The target is a DUF2795 domain-containing protein from Halosimplex.

Target sequence: MELELAELGEYLEQFDYPTERDELAAACGGVELRLAEGERNLGDLLAGAHTDRFDSADDAYTAVQNDLPREAVGEPYQSEGEGD

Starting nanobody, numbered sequentially along its chain: QVQLQESGGGLVQAGGSLRLSCAASGSISTPFDTGWYRQAPGKQRELVAAIFIKGKTLYANSVKGRFTISRDNAANTVYLQMNSLKPEDTAVYYCNVGVLDPSGYQDDYWGQGTQVTVSS

Predicted complex (target, then binder):
Amino acid sequence: MELELAELGEYLEQFDYPTERDELAAACGGVELRLAEGERNLGDLLAGAHTDRFDSADDAYTAVQNDLPREAVGEPYQSEGEGD
Amino acid sequence: QVQLQESGGGLVQAGGSLRLSCAASGSISTPFDTGWYRQAPGKQRELVAAIFIKGKTLYANSVKGRFTISRDNAANTVYLQMNSLKPEDTAVYYCNVGVLDPSGYQDDYWGQGTQVTVSS
Repeated sequence: MELELAELGEYLEQFDYPTERDELAAACGGVELRLAEGERNLGDLLAGAHTDRFDSADDAYTAVQNDLPREAVGEPYQSEGEGD
Repeated sequence: QVQLQESGGGLVQAGGSLRLSCAASGSISTPFDTGWYRQAPGKQRELVAAIFIKGKTLYANSVKGRFTISRDNAANTVYLQMNSLKPEDTAVYYCNVGVLDPSGYQDDYWGQGTQVTVSS
């Protein structure tokens, strides 16, 4: 599955939280994020998080964004992931 | 392990309808993510519609209200009903399926694509 950052929030909401980092990373191994400068695997980004669990979809989303270089996301876009 | 067969593409006049089908065969387990993507010549492949593992749907803004994605889990088949077609909908349409294996890892599968051509 290929998603943009605007779609990532809704995708992460489908999982049950709290969840362990490595479990979510495995479940997202087939997901590529299309960014301004290329694609990044969502599972890899989650596995690189600084915490070993996520307590919510927003927690996981923030962890993904923290692992991205600023230029990779194009326009700065934070916290607007309310399913529109 | 999983094979995807798309069907239902073709040539249609603007304002017309098509229904795409994607039959999955092989070792497919539930739940699975599924989606339809499209790629026009010279453009990047884009998400058209998706059904996530737990059944939530997502549509590209350009197709909301015109396209409907559905999934028949018993037949392992995904559908895209395309109504009110426009020339800008002309593309190759790809089916995508993400399947969790017994270890919890997601494997990703793509169909070969089916051409949809909308004439004005």

All structures and binding outcomes here are predictions from computer-generated interfaces, not measurements.

The first variant made the substitution Y105H in CDR3, where the tyrosine rested against the target's A26. Predicted affinity was essentially unchanged, so the starting design remained the template. The histidine found no steady partner, which suggests that the tyrosine's contact had contributed little.

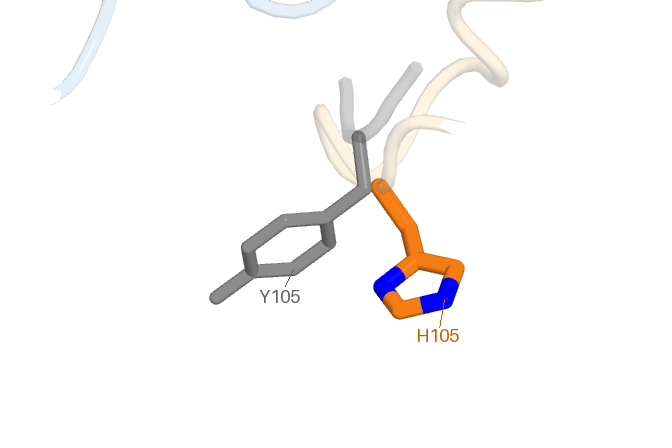
Y105H, with the old side chain in gray and the new in orange; target residues are blue in close-ups, but none is near enough to appear here. Here and below, any dashes link polar atoms that lie close in one sampled model; the discussion ignores those that don't recur across predictions.

D108N changed a CDR3 aspartate that hydrogen-bonded to the backbone of target M1 and lay against G30. This made no real difference to predicted affinity, and it was not kept. Asparagine made both contacts, so the negative charge appeared dispensable.

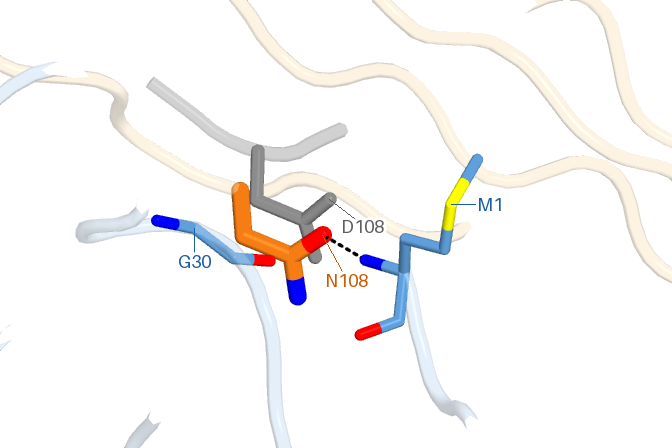
D108N beside target M1 and G30.

D108S put a shorter side chain in the same spot, next to target M1 and G30. Predicted affinity again held level, and the template stayed. Serine also preserved the hydrogen bond and the packing. A small polar group seemed to be enough here.

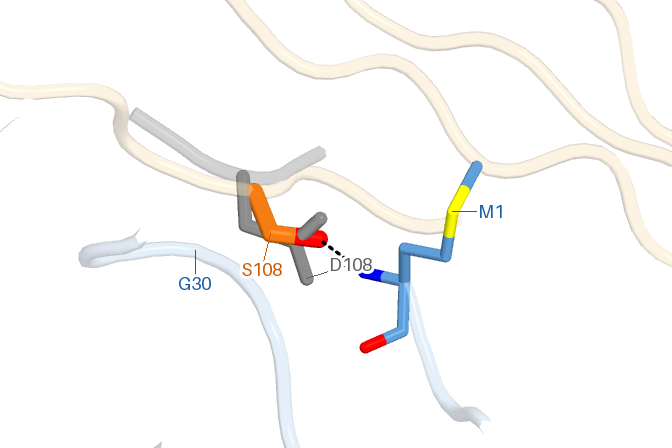
D108S with target M1 and G30.

Y105R returned to the tyrosine that leaned on target A26. Predicted affinity was higher, and this variant became the template. The arginine had no steady contact of its own, but the nanobody shifted: its F52 reached target L3, its I53 met F15, and its K54 lost a salt bridge to D16. A positive charge may suit this acidic target at a distance, though the direct contacts do not explain the gain.

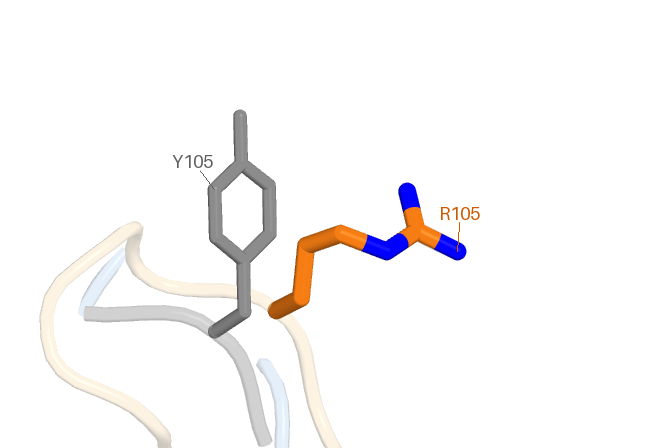
Y105R, with the old binder laid onto the new pose and no target residue close enough to draw.

K56G and Q106R came together. In CDR2, K56 formed a salt bridge with target E13, hydrogen-bonded to the backbone of E10 and touched Q14. In CDR3, Q106 lay along target G29, G30 and E32 and hydrogen-bonded to N41. Predicted affinity was far lower, and the pair was dropped. No reliable binding pose emerged. Losing the lysine's hold on the target helix was a plausible cause, but this variant could not separate the two changes.

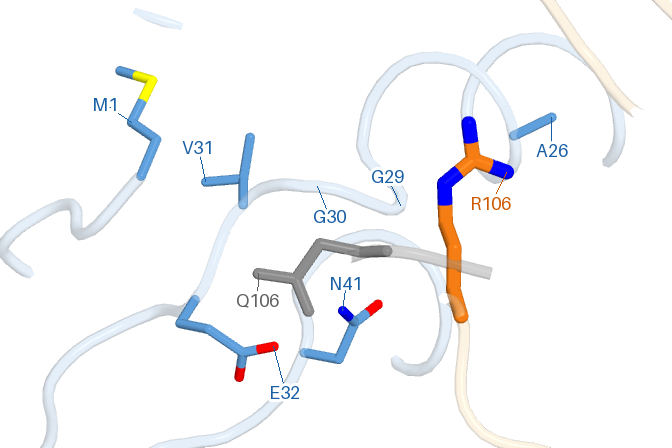
Q106R among target residues including G29, G30, E32 and N41.

The next variant combined I53T, L100I, Q106I and D108L. The old residues touched, respectively, the target's F15, G29, the patch around G30 and N41, and the backbone of M1. The set was rejected with much lower predicted affinity, and the nanobody could not be placed with confidence. Isoleucine and leucine side chains cannot make the hydrogen bonds that Q106 and D108 had, which may have been part of the cost.

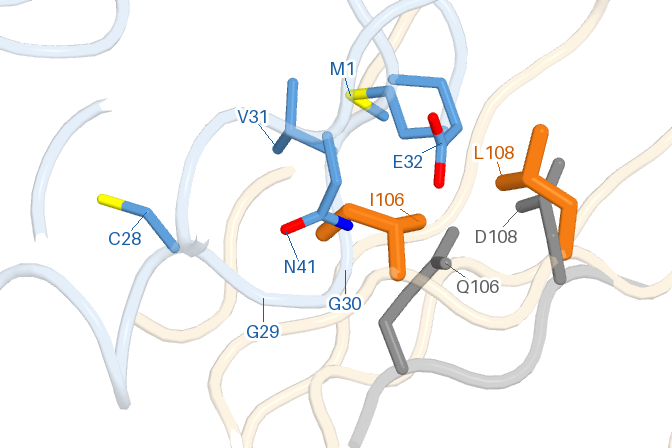
Q106I and D108L laid onto the earlier pose, near target M1, G30, E32 and N41.

N96S and L100F altered two CDR3 residues: N96 hydrogen-bonded to the backbone of target M1, and L100 sat against target G29. Predicted affinity came out lower, so neither was kept. The serine had no lasting contact, the phenylalanine only grazed target A27, and the binder's D33 lost its hydrogen bond to target Y11. Serine may be too short to reach M1 from this position, although the bulkier ring could also have disturbed the fit.

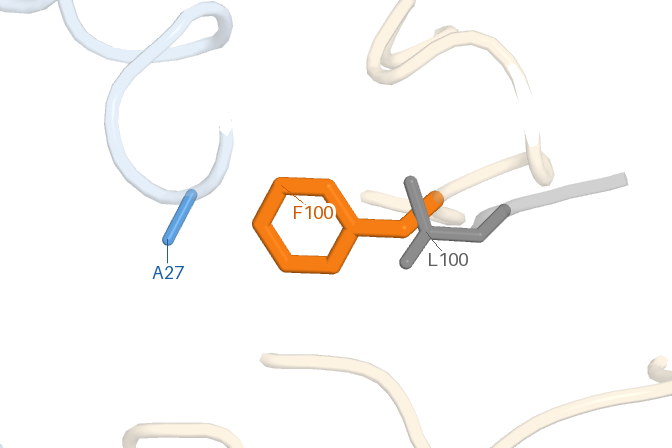
L100F near target A27, with the old binder laid onto the new pose.

K56G was then tried alone, removing the lysine that engaged target E10, E13 and Q14. The result was far lower predicted affinity, and the template was retained. Again there was no dependable pose, so this substitution was enough to account for the earlier loss alongside Q106R. This template apparently relied on the lysine's grip on the acidic helix, or tolerated glycine's flexibility poorly.

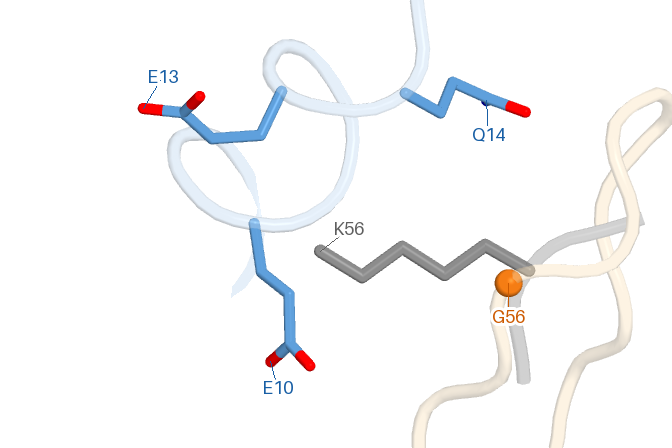
K56G facing target E10, E13 and Q14.

T34N, A50E, F52H and I53R spanned CDR1 and CDR2. T34 brushed target M1, A50 packed against it, F52 covered target M1, L3, Y11 and Q14, and I53 touched target F15. Predicted affinity fell steeply, and the variant was discarded. With no trustworthy pose, the cause is uncertain, but putting polar and charged groups against a largely hydrophobic patch was probably costly.

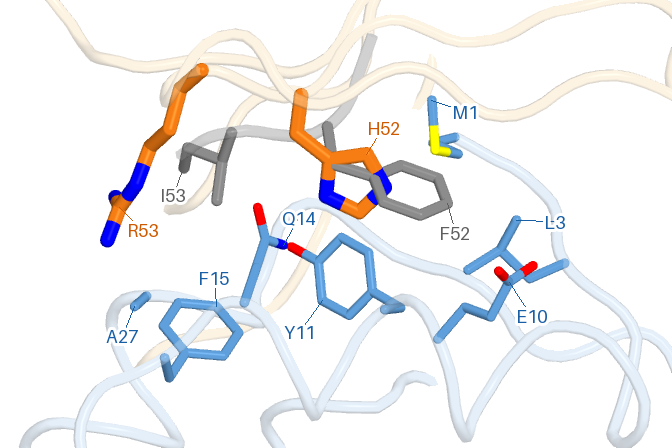
F52H and I53R laid onto the earlier pose, with target residues including M1, Y11, Q14 and F15.

K54H was paired with D108I. K54 lay against target Q14 and F15, with a hydrogen bond from its own backbone to Q14, while D108 bonded to the backbone of target M1. Predicted affinity was much lower, leaving the template in place. The model settled on no clear pose. Unlike the asparagine and serine tolerated at 108, isoleucine has no polar group, though losing the charge at 54 could also have mattered.

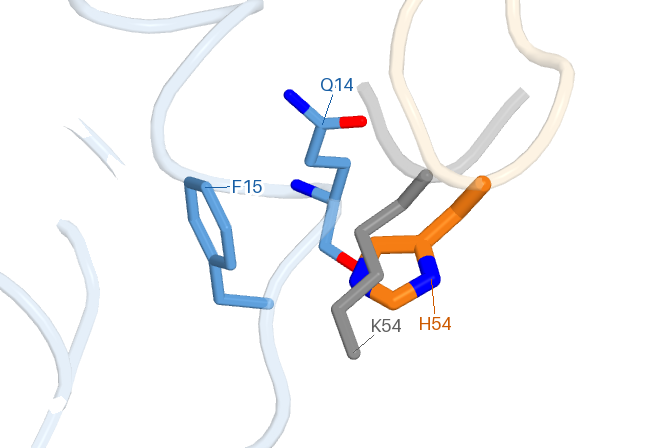
K54H beside target Q14 and F15.

P31I and Q106R followed. P31 in CDR1 had no steady contact, and Q106 still touched target G29, G30, E32 and N41. Predicted affinity was far higher, making this the new template. In a shifted pose, R106 stretched across target A27, C28, G29 and V31, made a backbone-to-backbone hydrogen bond with A26 and bonded to the backbone of G29. The binder's F32 met target Q14 and F15, and its K54 regained the salt bridge to D16. Arginine plausibly suits the end of this target helix, where backbone carbonyls are available to a long, positive hydrogen-bond donor. Although I31 had no steady contact, removing proline may have repositioned its neighbor F32, so neither substitution can take sole credit.

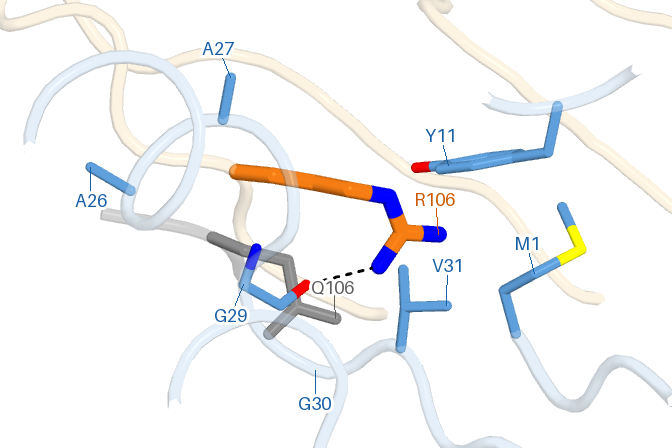
Q106R near target A26, A27, G29 and V31, with the old binder laid onto the new pose.

L58M and D101G changed a CDR2 leucine resting on target E7 and E10 and a CDR3 aspartate with no steady partner. Predicted affinity dropped sharply, and both were left behind. Methionine kept the leucine's contacts, and glycine added none. Elsewhere, binder F32, D33 and F52 lost packing with target Q14, Y11 and E10, respectively. Glycine may have loosened CDR3, but the contacts at the edited sites do not explain the loss.

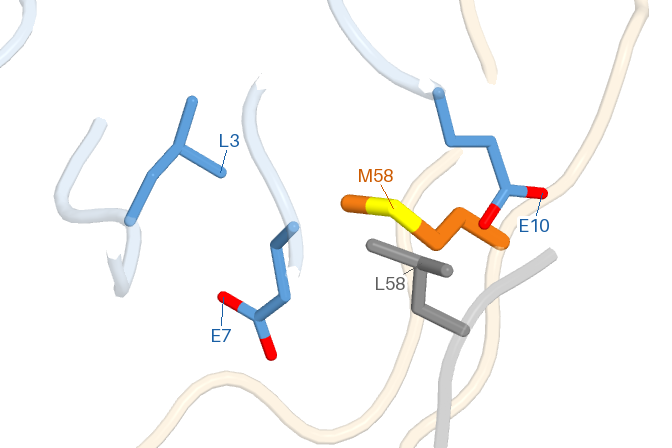
L58M with target L3, E7 and E10.

Another variant carried F32Y, K56R, G104L and D108V. F32 touched target Q14 and F15, K56 paired with target E10, G104 skimmed target A26 and A27, and D108 contacted target M1 and G30. With far lower predicted affinity, it was not adopted. Arginine preserved the salt bridge, but Y32 only brushed target G30, L104 had no stable contact, and V108 kept the packing without the hydrogen bond to M1. The lost aromatic contacts and hydrogen bond were both likely contributors.

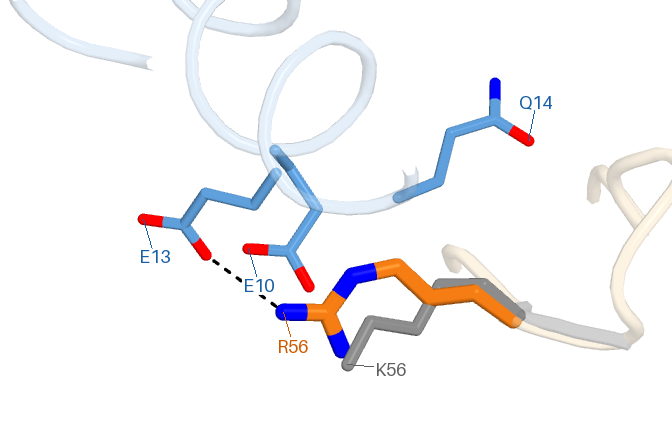
K56R near target E10, E13 and Q14, with the old binder laid onto the new pose.

F52H, K56W, L100I and G104M were tested as a group. F52 covered target E10, Y11 and Q14, K56 formed its salt bridge to E10, and L100 and G104 lightly touched the target around A27. Predicted affinity was again much lower, and the template stood. No convincing pose was found. A smaller, more polar ring at 52 and a bulky, uncharged one at 56 may have fitted the helix poorly.

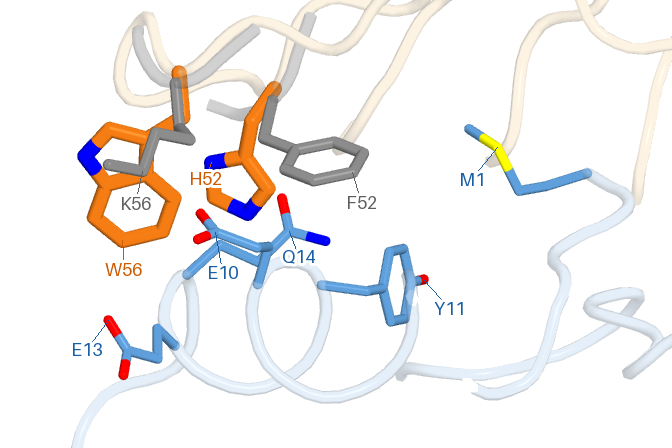
K56W and F52H laid onto the earlier pose, near target E10, Y11, E13 and Q14.

Next came T34A, K56G, L58M and P102S. T34 grazed target M1, K56 paired with target E10, L58 lay on target E7 and E10, and P102 had no steady contact. Predicted affinity was higher, and all four entered the template. M58 now reached target Y11 as well as E7 and E10, G56 just brushed Q14, and A34 and S102 had no steady partners. Binder F32, Y37 and L47 gained contacts with target A27, M1 and E7, respectively, while binder D33 let go of Y11. Both K56G and L58M had appeared in much poorer variants, so their effects probably depended on context. Perhaps the changed packing now compensated for the missing lysine.

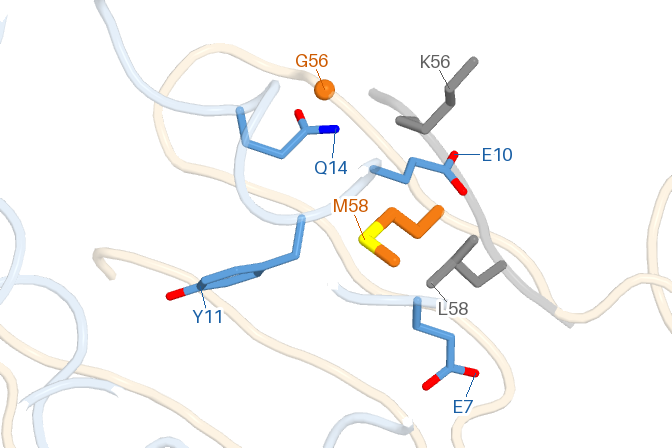
L58M and K56G along target E7, E10, Y11 and Q14.

K54S and D108K replaced the lysine paired with target D16 and the aspartate contacting target M1 and G30. The pair gave far lower predicted affinity and was set aside. The pose was too uncertain to read. Serine cannot form the salt bridge, and lysine may be too long for a site that had accepted small polar residues.

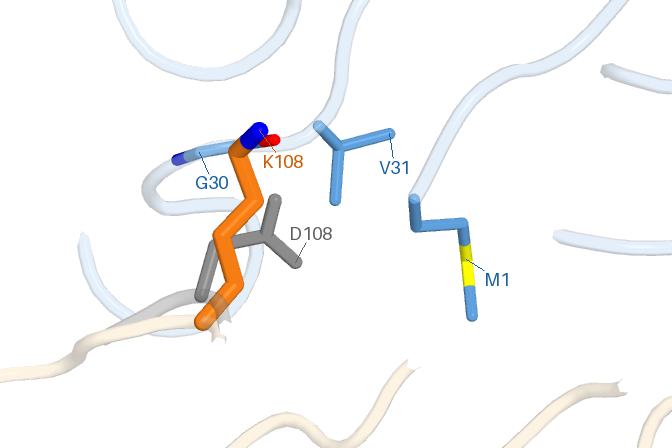
D108K laid onto the earlier pose, beside target M1, G30 and V31.

T57H came with R106L. T57 in CDR2 skimmed target E10 and Q14, whereas R106 hydrogen-bonded to target A26 and G29 and lay across A27 and V31. Predicted affinity ended up well below the template's, a large loss, and neither was kept. H57 still grazed target E10, but L106 made only faint contact with A27 and G30. The loss of arginine's hydrogen bonds and reach seems the likelier cause.

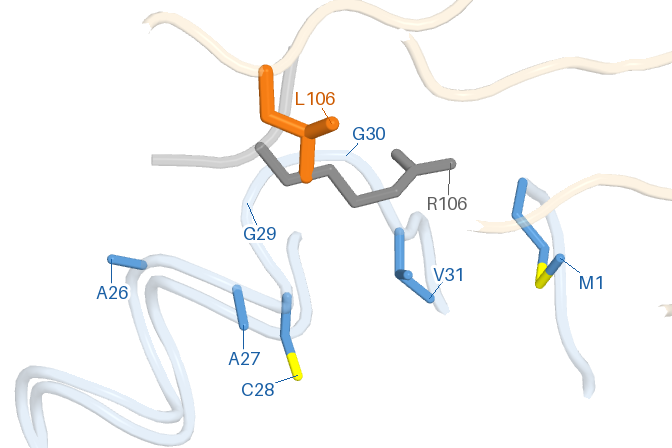
R106L with target M1 and the stretch from A26 to V31.

F52Y added a hydroxyl to the CDR2 ring that sat on target Y11 and Q14. Predicted affinity was far lower, so phenylalanine stayed. Tyrosine kept both contacts, but binder F32, L47 and K54 lost their packing against target A27, E7 and D16, respectively. Making room for the hydroxyl may have eased the surrounding interface apart.

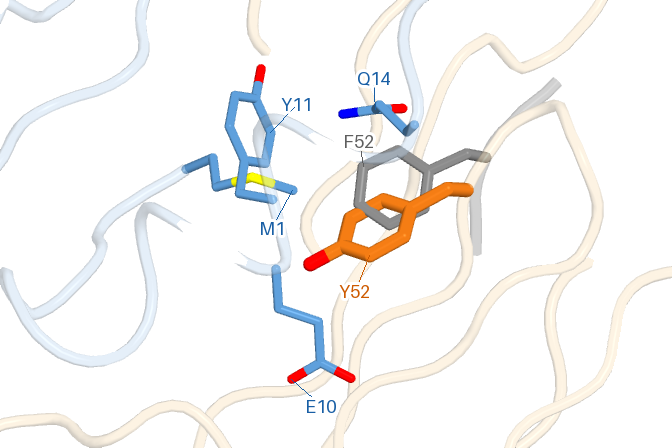
F52Y among target M1, E10, Y11 and Q14.

The best design carried P31I, T34A, K56G, L58M, P102S, Y105R and Q106R. Its interface was modelled with confidence, and its predicted affinity was far higher than the starting nanobody's.

Final sequence: QVQLQESGGGLVQAGGSLRLSCAASGSISTIFDAGWYRQAPGKQRELVAAIFIKGGTMYANSVKGRFTISRDNAANTVYLQMNSLKPEDTAVYYCNVGVLDSSGRRDDYWGQGTQVTVSS

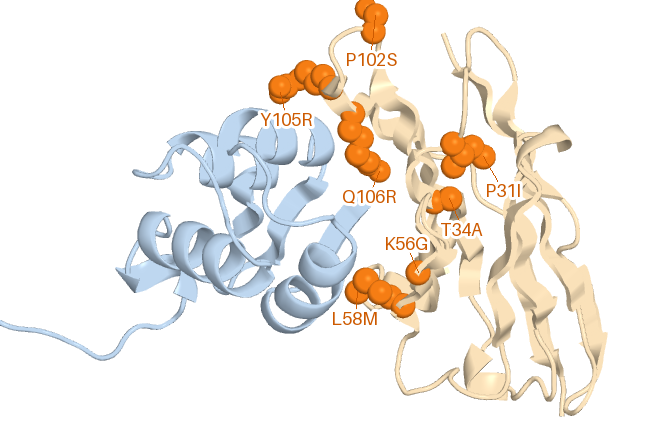
The final complex, with the target in pale blue, the binder in pale orange and the side chains that differ from the start as orange spheres.

The predictions favor a binder that holds three parts of this target. At the target's N-terminus, the binder's framework aromatics Y37 and W110 cover M1 and E2, its R45 pairs with E2, and its N96 and D108 hydrogen-bond to the M1 backbone. Position 108 appears to need a small polar side chain: aspartate, asparagine and serine were comparable in the starting design, while every variant with a hydrophobic residue or lysine there fared much worse, always alongside other changes.

Along the target surface from E7 to D16, the predictions favor hydrophobic packing from binder F32, L47, F52 and M58, with a positive K54 opposite D16. The clearest preference is for phenylalanine at 52, where even tyrosine was costly. At the target's A26 to V31, they favor arginine at binder position 106, which offers both length and hydrogen bonding. Arginine at 105 also helped, without a steady contact.

The changes to avoid are those that make position 52 more polar or give up the hydrogen bonds at 96, 106 and 108. Removing K56 calls for caution too: glycine there sharply lowered predicted affinity on an earlier template, and was accepted only with other substitutions on a later one.